Designing an antibody Fv against a GIY-YIG nuclease family protein

The target is a GIY-YIG nuclease family protein from Gammaproteobacteria, and the sequence used here may be a single domain of it.

Target sequence: MPYFIYKISPNNKFSALQSFDKYPMAKKRIRTLREELTVEDEHVFRIIFAADTEAAERLLREKREPHPGEE

Starting Fv: VH: QVQLVQSGAEVKKPGASVKVSCKGSGYTFSNLEIHWVRQAPGQRLEWIGEIDPGFAFAYYNQKFKGRVTLTVDISASTAYMELSSLRSEDTAVYYCARMPIGGSARYALDVWGQGTLVTVSS VL: DVVMTQSPLSLPVTPGEPASISCRSSQSLKNSGGVNYLNWYLQKPGQSPQLLIYGASRRYSGVPDRFSGSGSGTDFTLKISRVEAEDVGVYYCMQYDDASITFGQGTKVEIK

This is the structural model for those sequences.
């Protein structure tokens, strides 16, 4: 089951950027992405452990609005 | 205010299991990683593993893989660490700590629980 | 695993004197963006560890300005400009460059 890196934007917009078979690789990648964020950026990055992007995006939608984990 | 409150001390016999709880308050529990760290008497801090409470997947120090299980109960804002097949060398204080993934203290264990003494003796 | 080595392991000090603690890693902790994944913690007697410094040099909220961190790559230093009685305890460096966290041996700071 892969580890997906998702970009999560306002209004329930999300896109899969990359996936990894191993957690340490996903961790290293997401840290690099987060280091580039500024206080003006309105999106966040998350690792989602799921079978495919359909399953990952279902998990993201099933969180209560607003986006899970942001606030 | 942000807190992690752990369950009380445990005394166990070799071969038993122990389950330590860690309740978070004052922040959105699903947003930050929970890490587990132990300290045997007079020894350095030793990382056990981490769990993402939002998506309930864990990553373990290879030394403990097969004996440790990390879980969460989101509705109770509580993380758990279960260590099985206990040995006398597992006698230690067990800590939970959170790791922010954003903000000023990102990638640091910024808030720690009070620790749980687990004593394994025959 | 990334090996973290601290020196000295024991550091007796007189109140008001400076103190310096060294931490060295078996591999660079600096990423391509210039961030060093190194943190410093103080564990006071009978207490949980508390965060002092993150990112090698950034003081955590509420930490007095007598504490400072420096260094990059594989060599890092924690300095206390004037040691106070409340600063006694064991200081640990920690790396999180790899997904598996490792700590140094600790440096015990005590009043002589």
């Amino acid at each position: 089951m892969p580890y997906f890196i998702y970009k999560i934007s306002p209004n329930n917009k999300f896109s899969a950027l990359q996936s990894f078979d191993k957690y340490p690789m996903a961790k290293k990648r997401i840290r690099t992405l987060r280091e580039e964020l500024t206080v003006e950026d309105e999106h966040v990055f998350r690792i989602i452990f799921a079978a495919d992007t359909e399953a990952a995006e279902r998990l993201l939608r099933e969180k209560r609005e607003p986006h899970p984990g942001e606030e | 205010q942000v807190q992690l409150v752990q369950s009380g001390a445990e005394v166990k016999k070799p071969g038993a299991s122990v389950k330590v709880s860690c309740k978070g308050s004052g922040y959105t529990f699903s947003n930050l990683e929970i890490h587990w760290v132990r300290q045997a008497p007079g020894q350095r801090l030793e990382w056990i593993g981490e769990i993402d409470p939002g998506f309930a997947f864990a990553y373990y120090n290879q030394k403990f893989k097969g004996r440790v299980t990390l879980t969460v109960d989101i509705s109770a804002s509580t993380a758990y660490m279960e260590l099985s097949s206990l040995r006398s060398e597992d006698t230690a204080v067990y800590y939970c700590a959170r790791m922010p993934i954003g903000g000023s203290a990102r990638y640091a264990l910024d808030v720690w629980g009070q620790g749980t003494l687990v004593t394994v003796s025959s | 695993d990334v090996v973290m080595t601290q020196s000295p392991l024991s550091l007796p000090v007189t109140p008001g004197e400076p103190a310096s603690i060294s931490c060295r890693s078996s591999q660079s902790l600096k990423n391509s963006g210039g961030v060093n994944y190194l943190n410093w913690y103080l564990q006071k007697p009978g207490q949980s560890p508390q965060l002092l410094i993150y990112g090698a040099s950034r003081r955590y909220s509420g930490v007095p300005d007598r504490f400072s961190g420096s260094g990059s790559g594989t060599d890092f230093t924690l300095k206390i400009s004037r040691v106070e009685a409340e600063d006694v305890g064991v200081y640990y460096c920690m790396q999180y460059d790899d997904a598996s966290i490792t700590f140094g041996q600790g440096t015990k700071v005590e009043i002589k």

The site has two parts. A helical face carries Y23 and P24, the basic K27, K28, R31 and R34, and the acidic E35. Beside it, the strand residues I47, I48 and F49 and the helical L59 and L60 form a hydrophobic patch bordered by R46 and K63. Target residues have no prefix, while binder residues take H: or L: for the heavy or light chain, numbered sequentially along each.

In the starting design, CDR-H2 covers the hydrophobic patch, H:E33 and H:E50 pair with K27, and CDR-H3, CDR-L1 and CDR-L3 line the helical face. Each candidate is compared with its parent, the best design so far. All structures come from modelling, and all binding effects are predicted from them rather than measured.

1. With the parent as the baseline, H:E33Q, L:N31Y and L:Y96W together lower predicted affinity. In the parent, H:E33 forms a salt bridge with K27, L:Y96 hydrogen-bonds to K27 and through its backbone to R31, and L:N31 grazes E35. The candidate cannot be placed reliably, so its contacts are unknown. Glutamine lacks the charge and tryptophan the hydroxyl, suggesting that K27 is left poorly partnered.

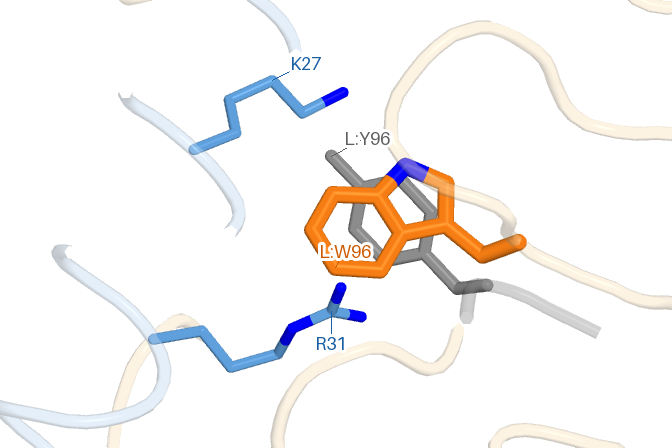
L:Y96W beside K27 and R31, with the old side chain in gray, the new one in orange and target residues in blue. Each close-up shows one of several predicted models, with close polar atoms joined by dashes; the text follows the consensus of the predictions, so the two can differ.

2. Predicted affinity after H:D52F, L:V35W and L:Y37R stands far below that of the parent. Beforehand, H:D52 only brushes I47, L:V35 rests against E35, and L:Y37 lies on R31. No dependable pose emerges afterwards. Two new aromatic rings may crowd the interface, but the loss cannot be assigned to any one substitution.

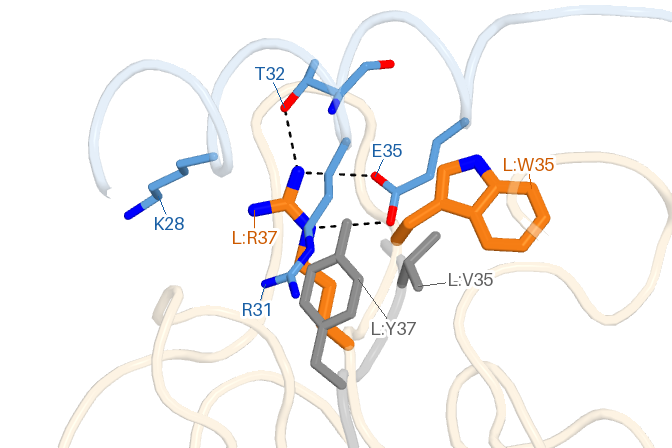
L:Y37R and L:V35W with target K28, R31, T32 and E35.

3. Consider H:D52P, H:R106E and L:Y96G, which together are expected to worsen binding greatly. They replace the arginine that hydrogen-bonds to the R34 backbone, the tyrosine that engages K27 and R31, and the aspartate near I47. The new binding geometry is uncertain. Proline restricts a backbone and glycine frees it, so altered loop shapes may add to the cost of the missing side chains.

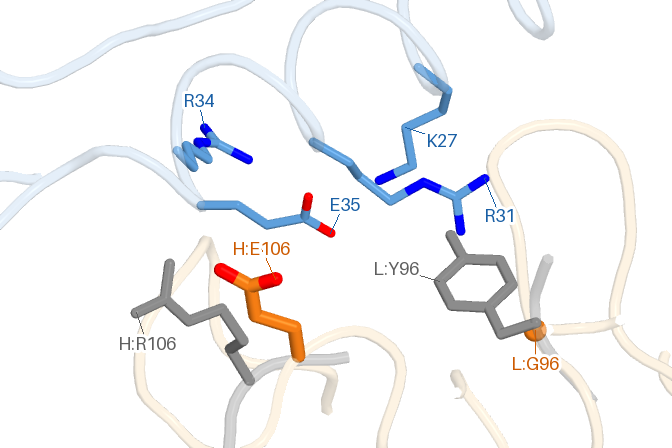
H:R106E and L:Y96G laid onto the parent's pose, near K27, R31, R34 and E35.

4. The variant with H:D52T and H:F55W binds much worse, according to the prediction. In the parent, H:F55 nestles among I48, L59 and K63, where tryptophan may be too large, although there is no trustworthy pose to show this. Candidates 2, 3 and 4 all replace H:D52, which hints that it matters more than its slight contact with I47 implies.

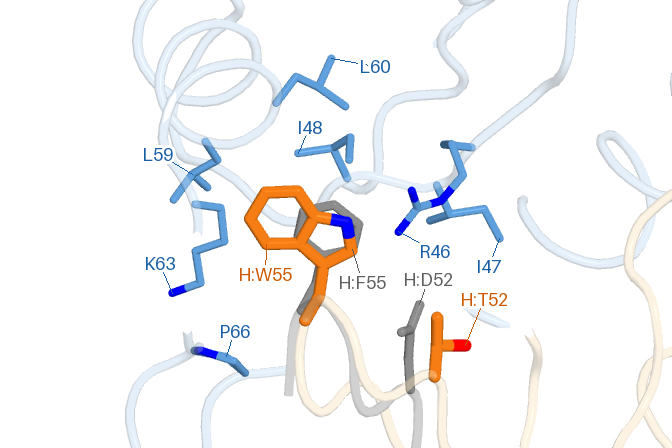
H:F55W and H:D52T among target R46, I47, I48, L59 and K63.

5. The binder is altered by H:G54D, H:F57I and H:R106E. Its modelled grip on the target is thereby loosened. Isoleucine keeps the phenylalanine's contacts with Y23 and F49 but trades I47 for Y3. H:E106 loses the bond to the R34 backbone, and H:D54, like the glycine, hardly reaches K63. As the pose shifts, H:Y27 meets E71, but light-chain contacts with P24, R31 and E35 are lost, so the cost seems spread across the interface.

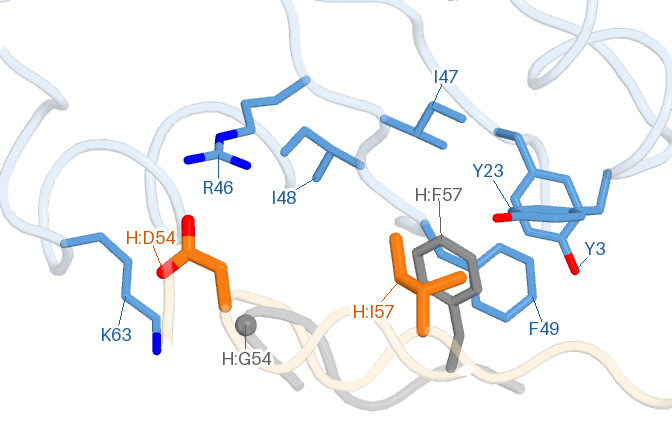
H:F57I and H:G54D with target Y3, Y23, I47, F49 and K63.

6. From what the model says, H:N31K with H:F57I likely diminishes binding. H:N31 skims R46, E70 and E71, whereas the lysine skims P66. H:I57 retains Y23, I47 and F49 and adds I48, so the contacts do not readily explain the decline. Touching more residues need not mean fitting them better.

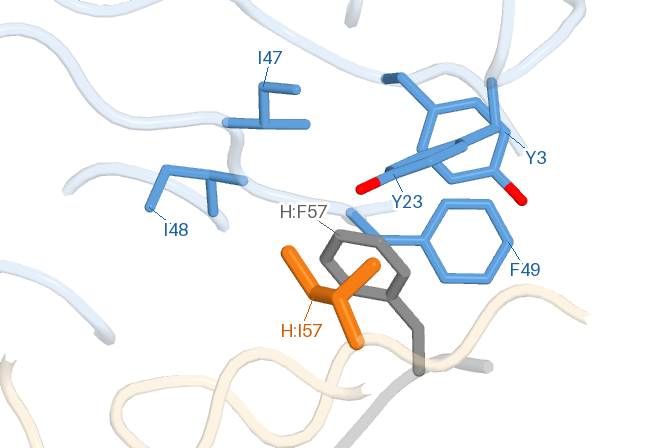
H:F57I against target Y3, Y23, I47, I48 and F49.

7. Relative to the parent, H:S30T, H:N31K and H:Y107E lower computed affinity. The Fv adopts a different pose, in which H:K31 leans on E65 and the faint contact of H:S30 with R46 becomes one of H:T30 with K63. Where H:Y107 lay against R31 and R34, the glutamate forms a salt bridge with R34. That pairing is chemically reasonable, but its effect cannot be separated from the rearrangement.

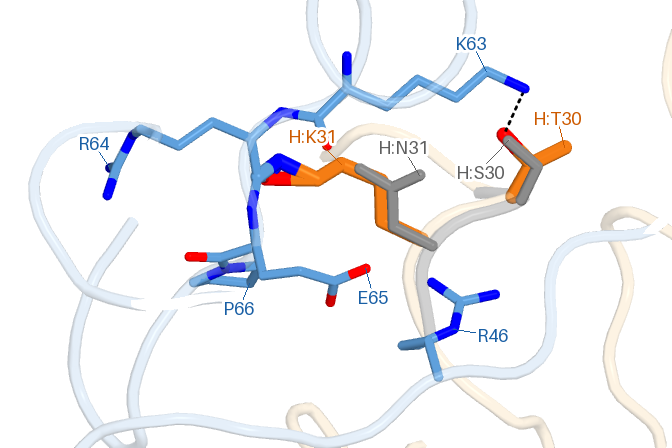
H:N31K and H:S30T near R46, K63 and E65, with the parent laid onto the new pose.

8. Predicted affinity after H:F57H, H:Y107E and L:Y37R stands far above that of the parent. Histidine gives up Y23 but stays against I47 and F49, adding a hydrogen bond to the I47 backbone. H:E107 forms salt bridges with R31 and R34, which the tyrosine only lay against. L:R37 exchanges packing against R31 for a hydrogen bond to T32 and a salt bridge with E35. The backbones of H:S30 and L:D98 also gain bonds to R46 and R31, respectively. Better charge matching along the helix is a plausible explanation, though no substitution is isolated and both charged ones appeared in poorer combinations. All three carry forward in the new parent.

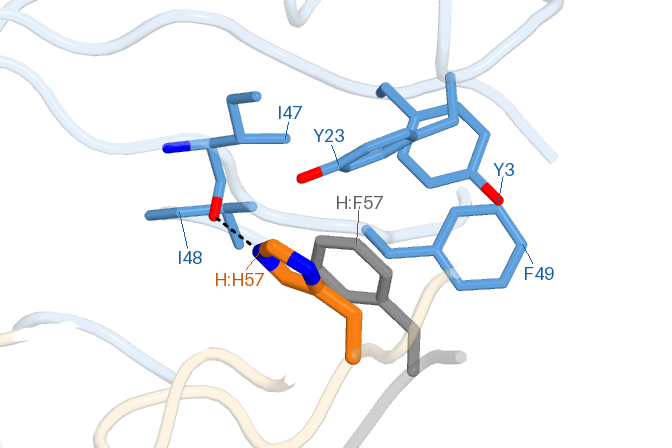
H:F57H beside target Y23, I47, I48 and F49.

9. Consider H:G54Y with L:R37Y, a pair predicted to worsen binding sharply. The pose changes, and H:Y54 lies against L59 and K63 in place of the glycine's backbone bond to K63. L:Y37 contacts R34 and hydrogen-bonds to its backbone, but the arginine's links to T32 and E35 are gone. Those links may help hold the Fv in register on the helix.

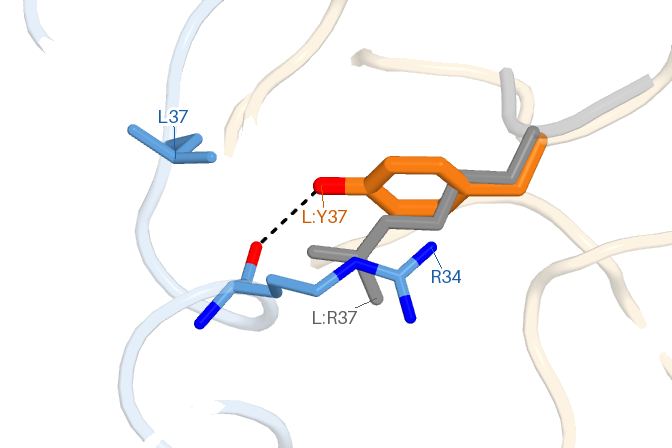
L:R37Y near target R34 and L37, with the parent laid onto the new pose.

10. The candidate carrying H:N31R and H:Y59N probably binds far worse, as modelled. H:R31 gains a salt bridge with E65, where asparagine only grazed R46 and P66. However, H:N59 reaches Y23 alone, while tyrosine also covered P24. Nearby, H:F55 loses L59, and H:H57 loses both its packing and its hydrogen bond with I47. A peripheral charge pair apparently cannot repay a less well seated CDR-H2.

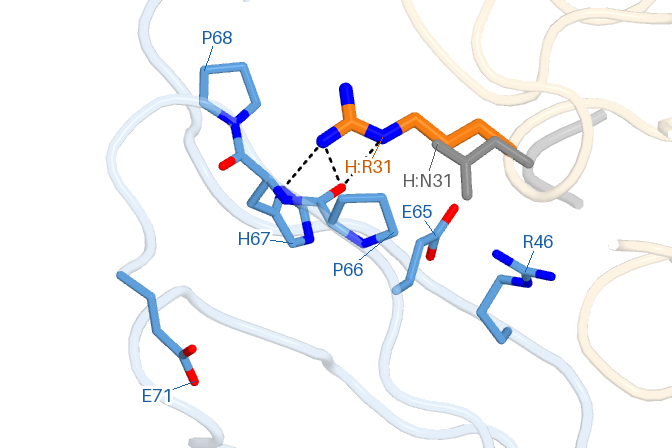
H:N31R with target R46, E65, P66 and E71.

11. The binder receives H:S30K and H:D52F, and its predicted grip is greatly loosened. In this parent, both positions engage R46: H:S30 through a backbone hydrogen bond and H:D52 through a salt bridge. The candidate has no reliable pose, but removing an acid and adding a lysine beside an arginine is a likely electrostatic penalty.

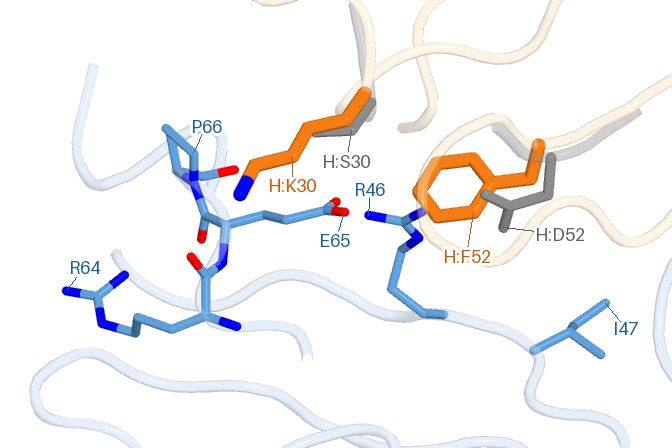
H:S30K and H:D52F laid onto the parent's pose, near R46, I47 and E65.

12. By the model's account, H:D52N with L:D97N likely diminishes binding a great deal. Each substitution keeps the side chain's size while removing its charge, and the Fv can no longer be placed with confidence. H:D52 pairs with R46 in the parent, whereas L:D97 only brushes K28 and R31. The heavy-chain change is therefore the stronger suspect, though both acids face basic residues.

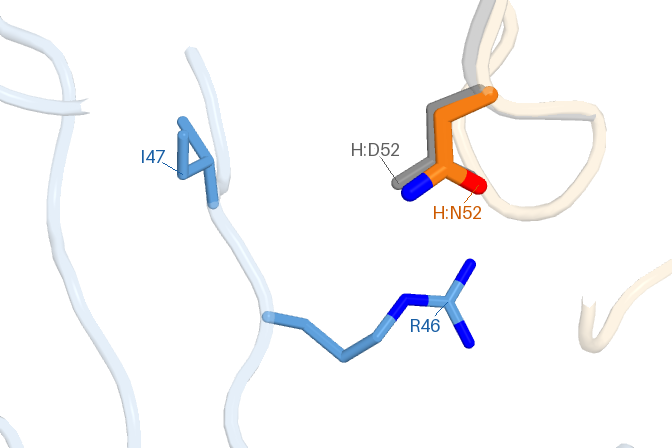
H:D52N laid onto the parent's pose beside R46 and I47.

13. Taking the parent as the baseline, H:F55N, H:G103T and L:R37Y lower predicted affinity steeply. H:F55 sits among R46, I48, L59, L60 and K63, but in the candidate's different pose the asparagine scarcely meets Y23 and F49. H:T103, replacing a glycine without stable contacts, touches I30 and R34 and bonds backbone to backbone with F45. L:Y37 again exchanges T32 and E35 for R34. The new contacts seem a poor return for a hydrophobic anchor and a salt bridge.

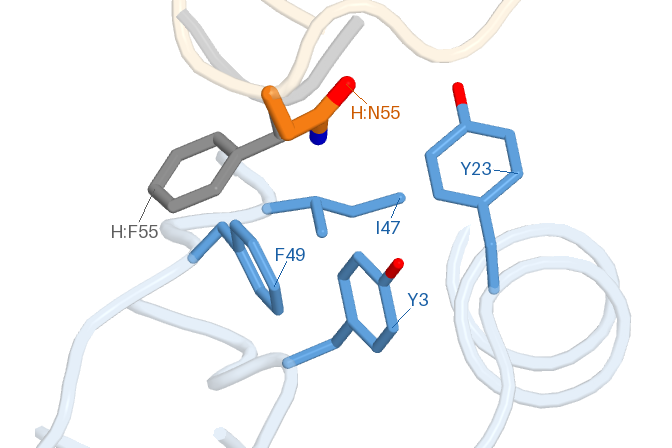
H:F55N near Y3, Y23, I47 and F49, with the parent laid onto the new pose.

14. Computed affinity after H:G54Y and H:H57L stands above that of the parent. H:Y54 keeps the backbone bond to K63 and adds packing against R46 and K63, whose long side chains suit an aromatic ring. H:L57 gives up the histidine's hydrogen bond and F49 contact, fitting against Y3, Y23 and I47. Broader nonpolar contact may explain the gain, and both substitutions carry forward in the new parent. Since H:G54Y is accommodated here, suspicion in candidate 9 falls more on L:R37Y.

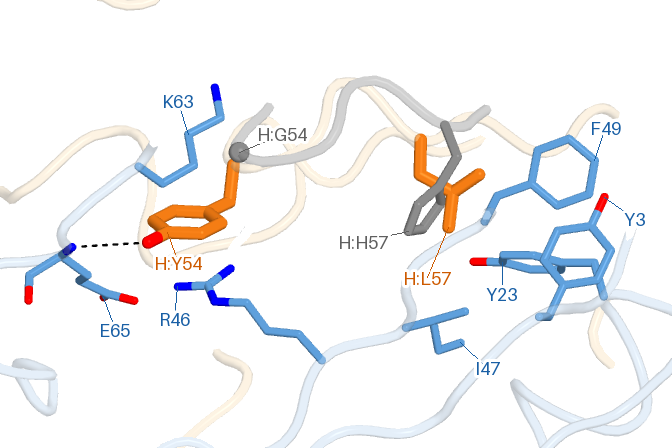
H:H57L and H:G54Y with target Y3, Y23, R46, I47 and K63.

15. Consider H:E50K and H:G103N, which together are expected to worsen binding severely. H:E50 rests against Y23, hydrogen-bonds to it and pairs with K27, while the lysine finds no lasting contact. In a changed pose, H:N103 meets L37 and bonds to the T38 backbone, in a loop that glycine only skimmed. Reversing a charge next to K27 plausibly pushes the Fv out of position.

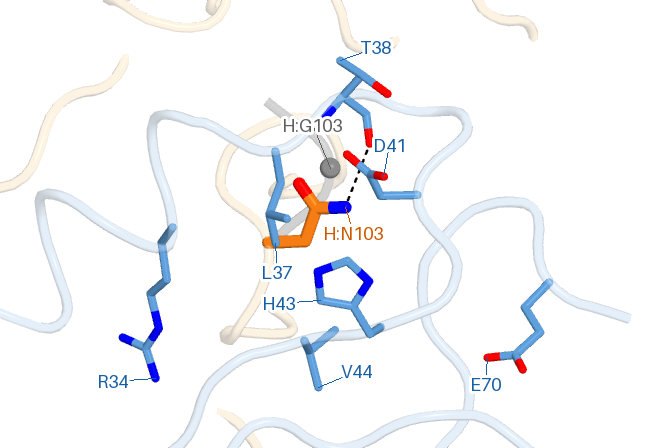
H:G103N near target R34, L37 and T38.

16. The variant with H:E50W and H:R98Q is predicted to bind far worse. Tryptophan preserves the hydrogen bond to Y23 and lies against Y23 and K27, but cannot form the salt bridge. H:Q98 loses a marginal contact with E71. Elsewhere, H:L57 loses Y23, while H:R106 and H:E107 gain interactions with R34 and the latter moves clear of E35. With candidate 15, this suggests that K27 needs its acidic partner, although H:R98 might also support the shape of CDR-H3.

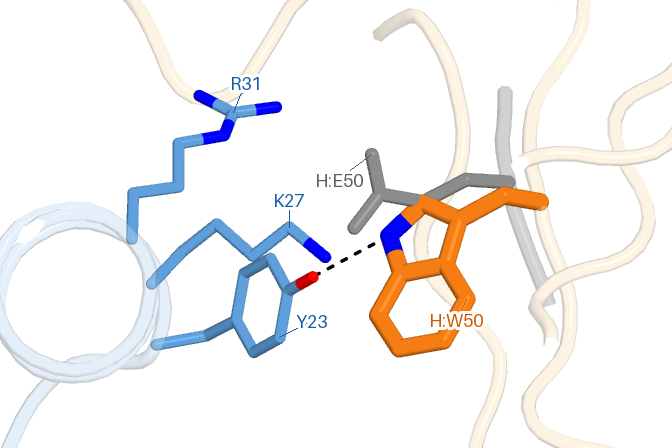
H:E50W beside target Y23, K27 and R31.

17. The binder is altered by H:Y54G and H:L57F, restoring two starting residues. Its modelled grip is thereby loosened. Glycine keeps the backbone bond to K63 but loses the ring's packing against R46 and K63, and phenylalanine contacts F49 in place of Y3. H:N31 loses a hydrogen bond to R46, while H:R106 gains contacts with R34. The result supports tyrosine and leucine as a pair without separating their contributions.

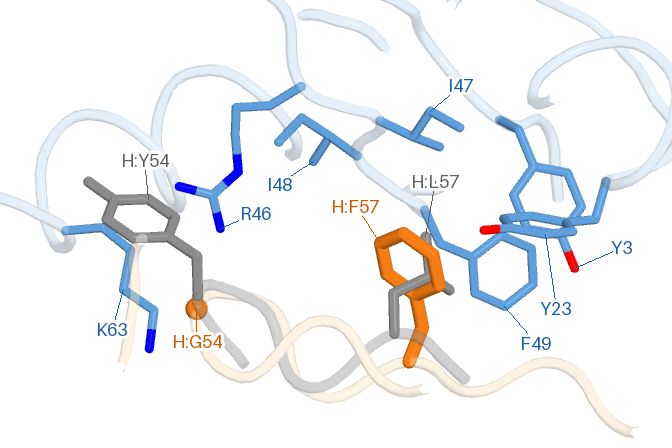
H:L57F and H:Y54G with target Y3, Y23, R46, F49 and K63.

18. From what the model says, H:N31Y with H:E50K likely diminishes binding by a wide margin. The substitutions remove the asparagine that hydrogen-bonds to R46 and the glutamate that holds Y23 and K27. No convincing pose is found. Repulsion between H:K50 and K27 would fit candidate 15 too, though the tyrosine may contribute.

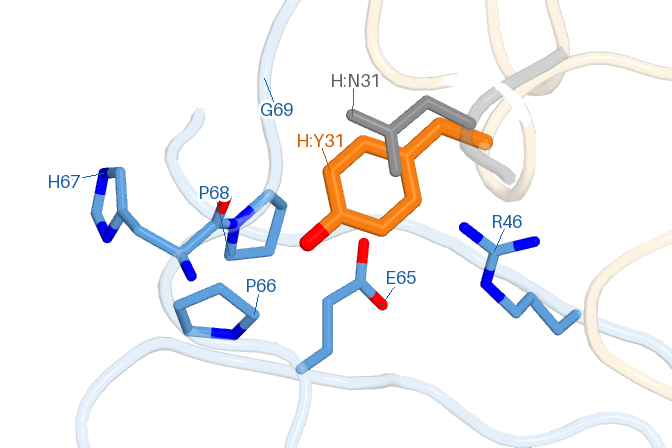
H:N31Y laid onto the parent's pose, near R46, E65 and P66.

The best design overall is candidate 14, which differs from the start by H:G54Y, H:F57L, H:Y107E and L:Y37R. It is predicted to bind far better than the starting Fv, and its interface is modelled with confidence.

Final Fv: VH: QVQLVQSGAEVKKPGASVKVSCKGSGYTFSNLEIHWVRQAPGQRLEWIGEIDPYFALAYYNQKFKGRVTLTVDISASTAYMELSSLRSEDTAVYYCARMPIGGSAREALDVWGQGTLVTVSS VL: DVVMTQSPLSLPVTPGEPASISCRSSQSLKNSGGVNRLNWYLQKPGQSPQLLIYGASRRYSGVPDRFSGSGSGTDFTLKISRVEAEDVGVYYCMQYDDASITFGQGTKVEIK

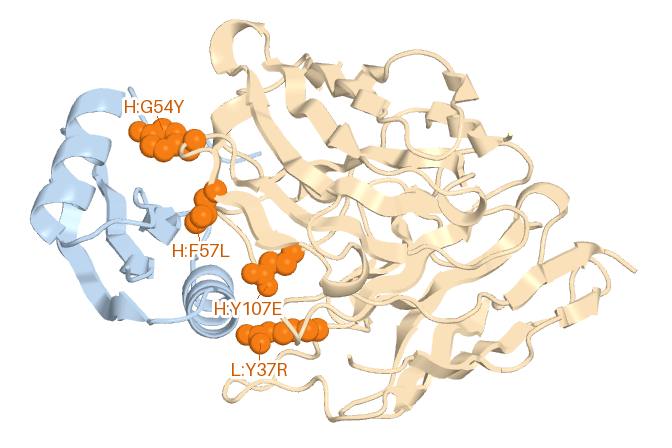
The whole final complex, with the target pale blue, the binder pale orange and the side chains that differ from the start as orange spheres.

Against this target, the predictions favor acids facing the basic residues: H:E33 at K27 and R34, H:E50 at K27, H:D52 at R46 and L:D97 at K28. They favor the opposite charge at L:R37, which reaches T32 and E35. The role of H:E107 is less clear, because in the final model its salt bridges give way to packing against R31 and the like-charged E35.

Around the hydrophobic patch, the predictions favor aromatic and nonpolar side chains in CDR-H2: H:Y54 against R46 and K63, H:F55 among I48, L59 and L60, H:L57 against Y3, Y23 and I47, and H:Y59 over Y23 and P24. On the helical face, L:Y96 supplies another ring against R31.

They disfavor neutralizing or reversing the interface acids, putting small polar residues in place of H:F55 or H:Y59, and trading central contacts for peripheral ones. Because every candidate changes several residues, these preferences are best supported as combinations.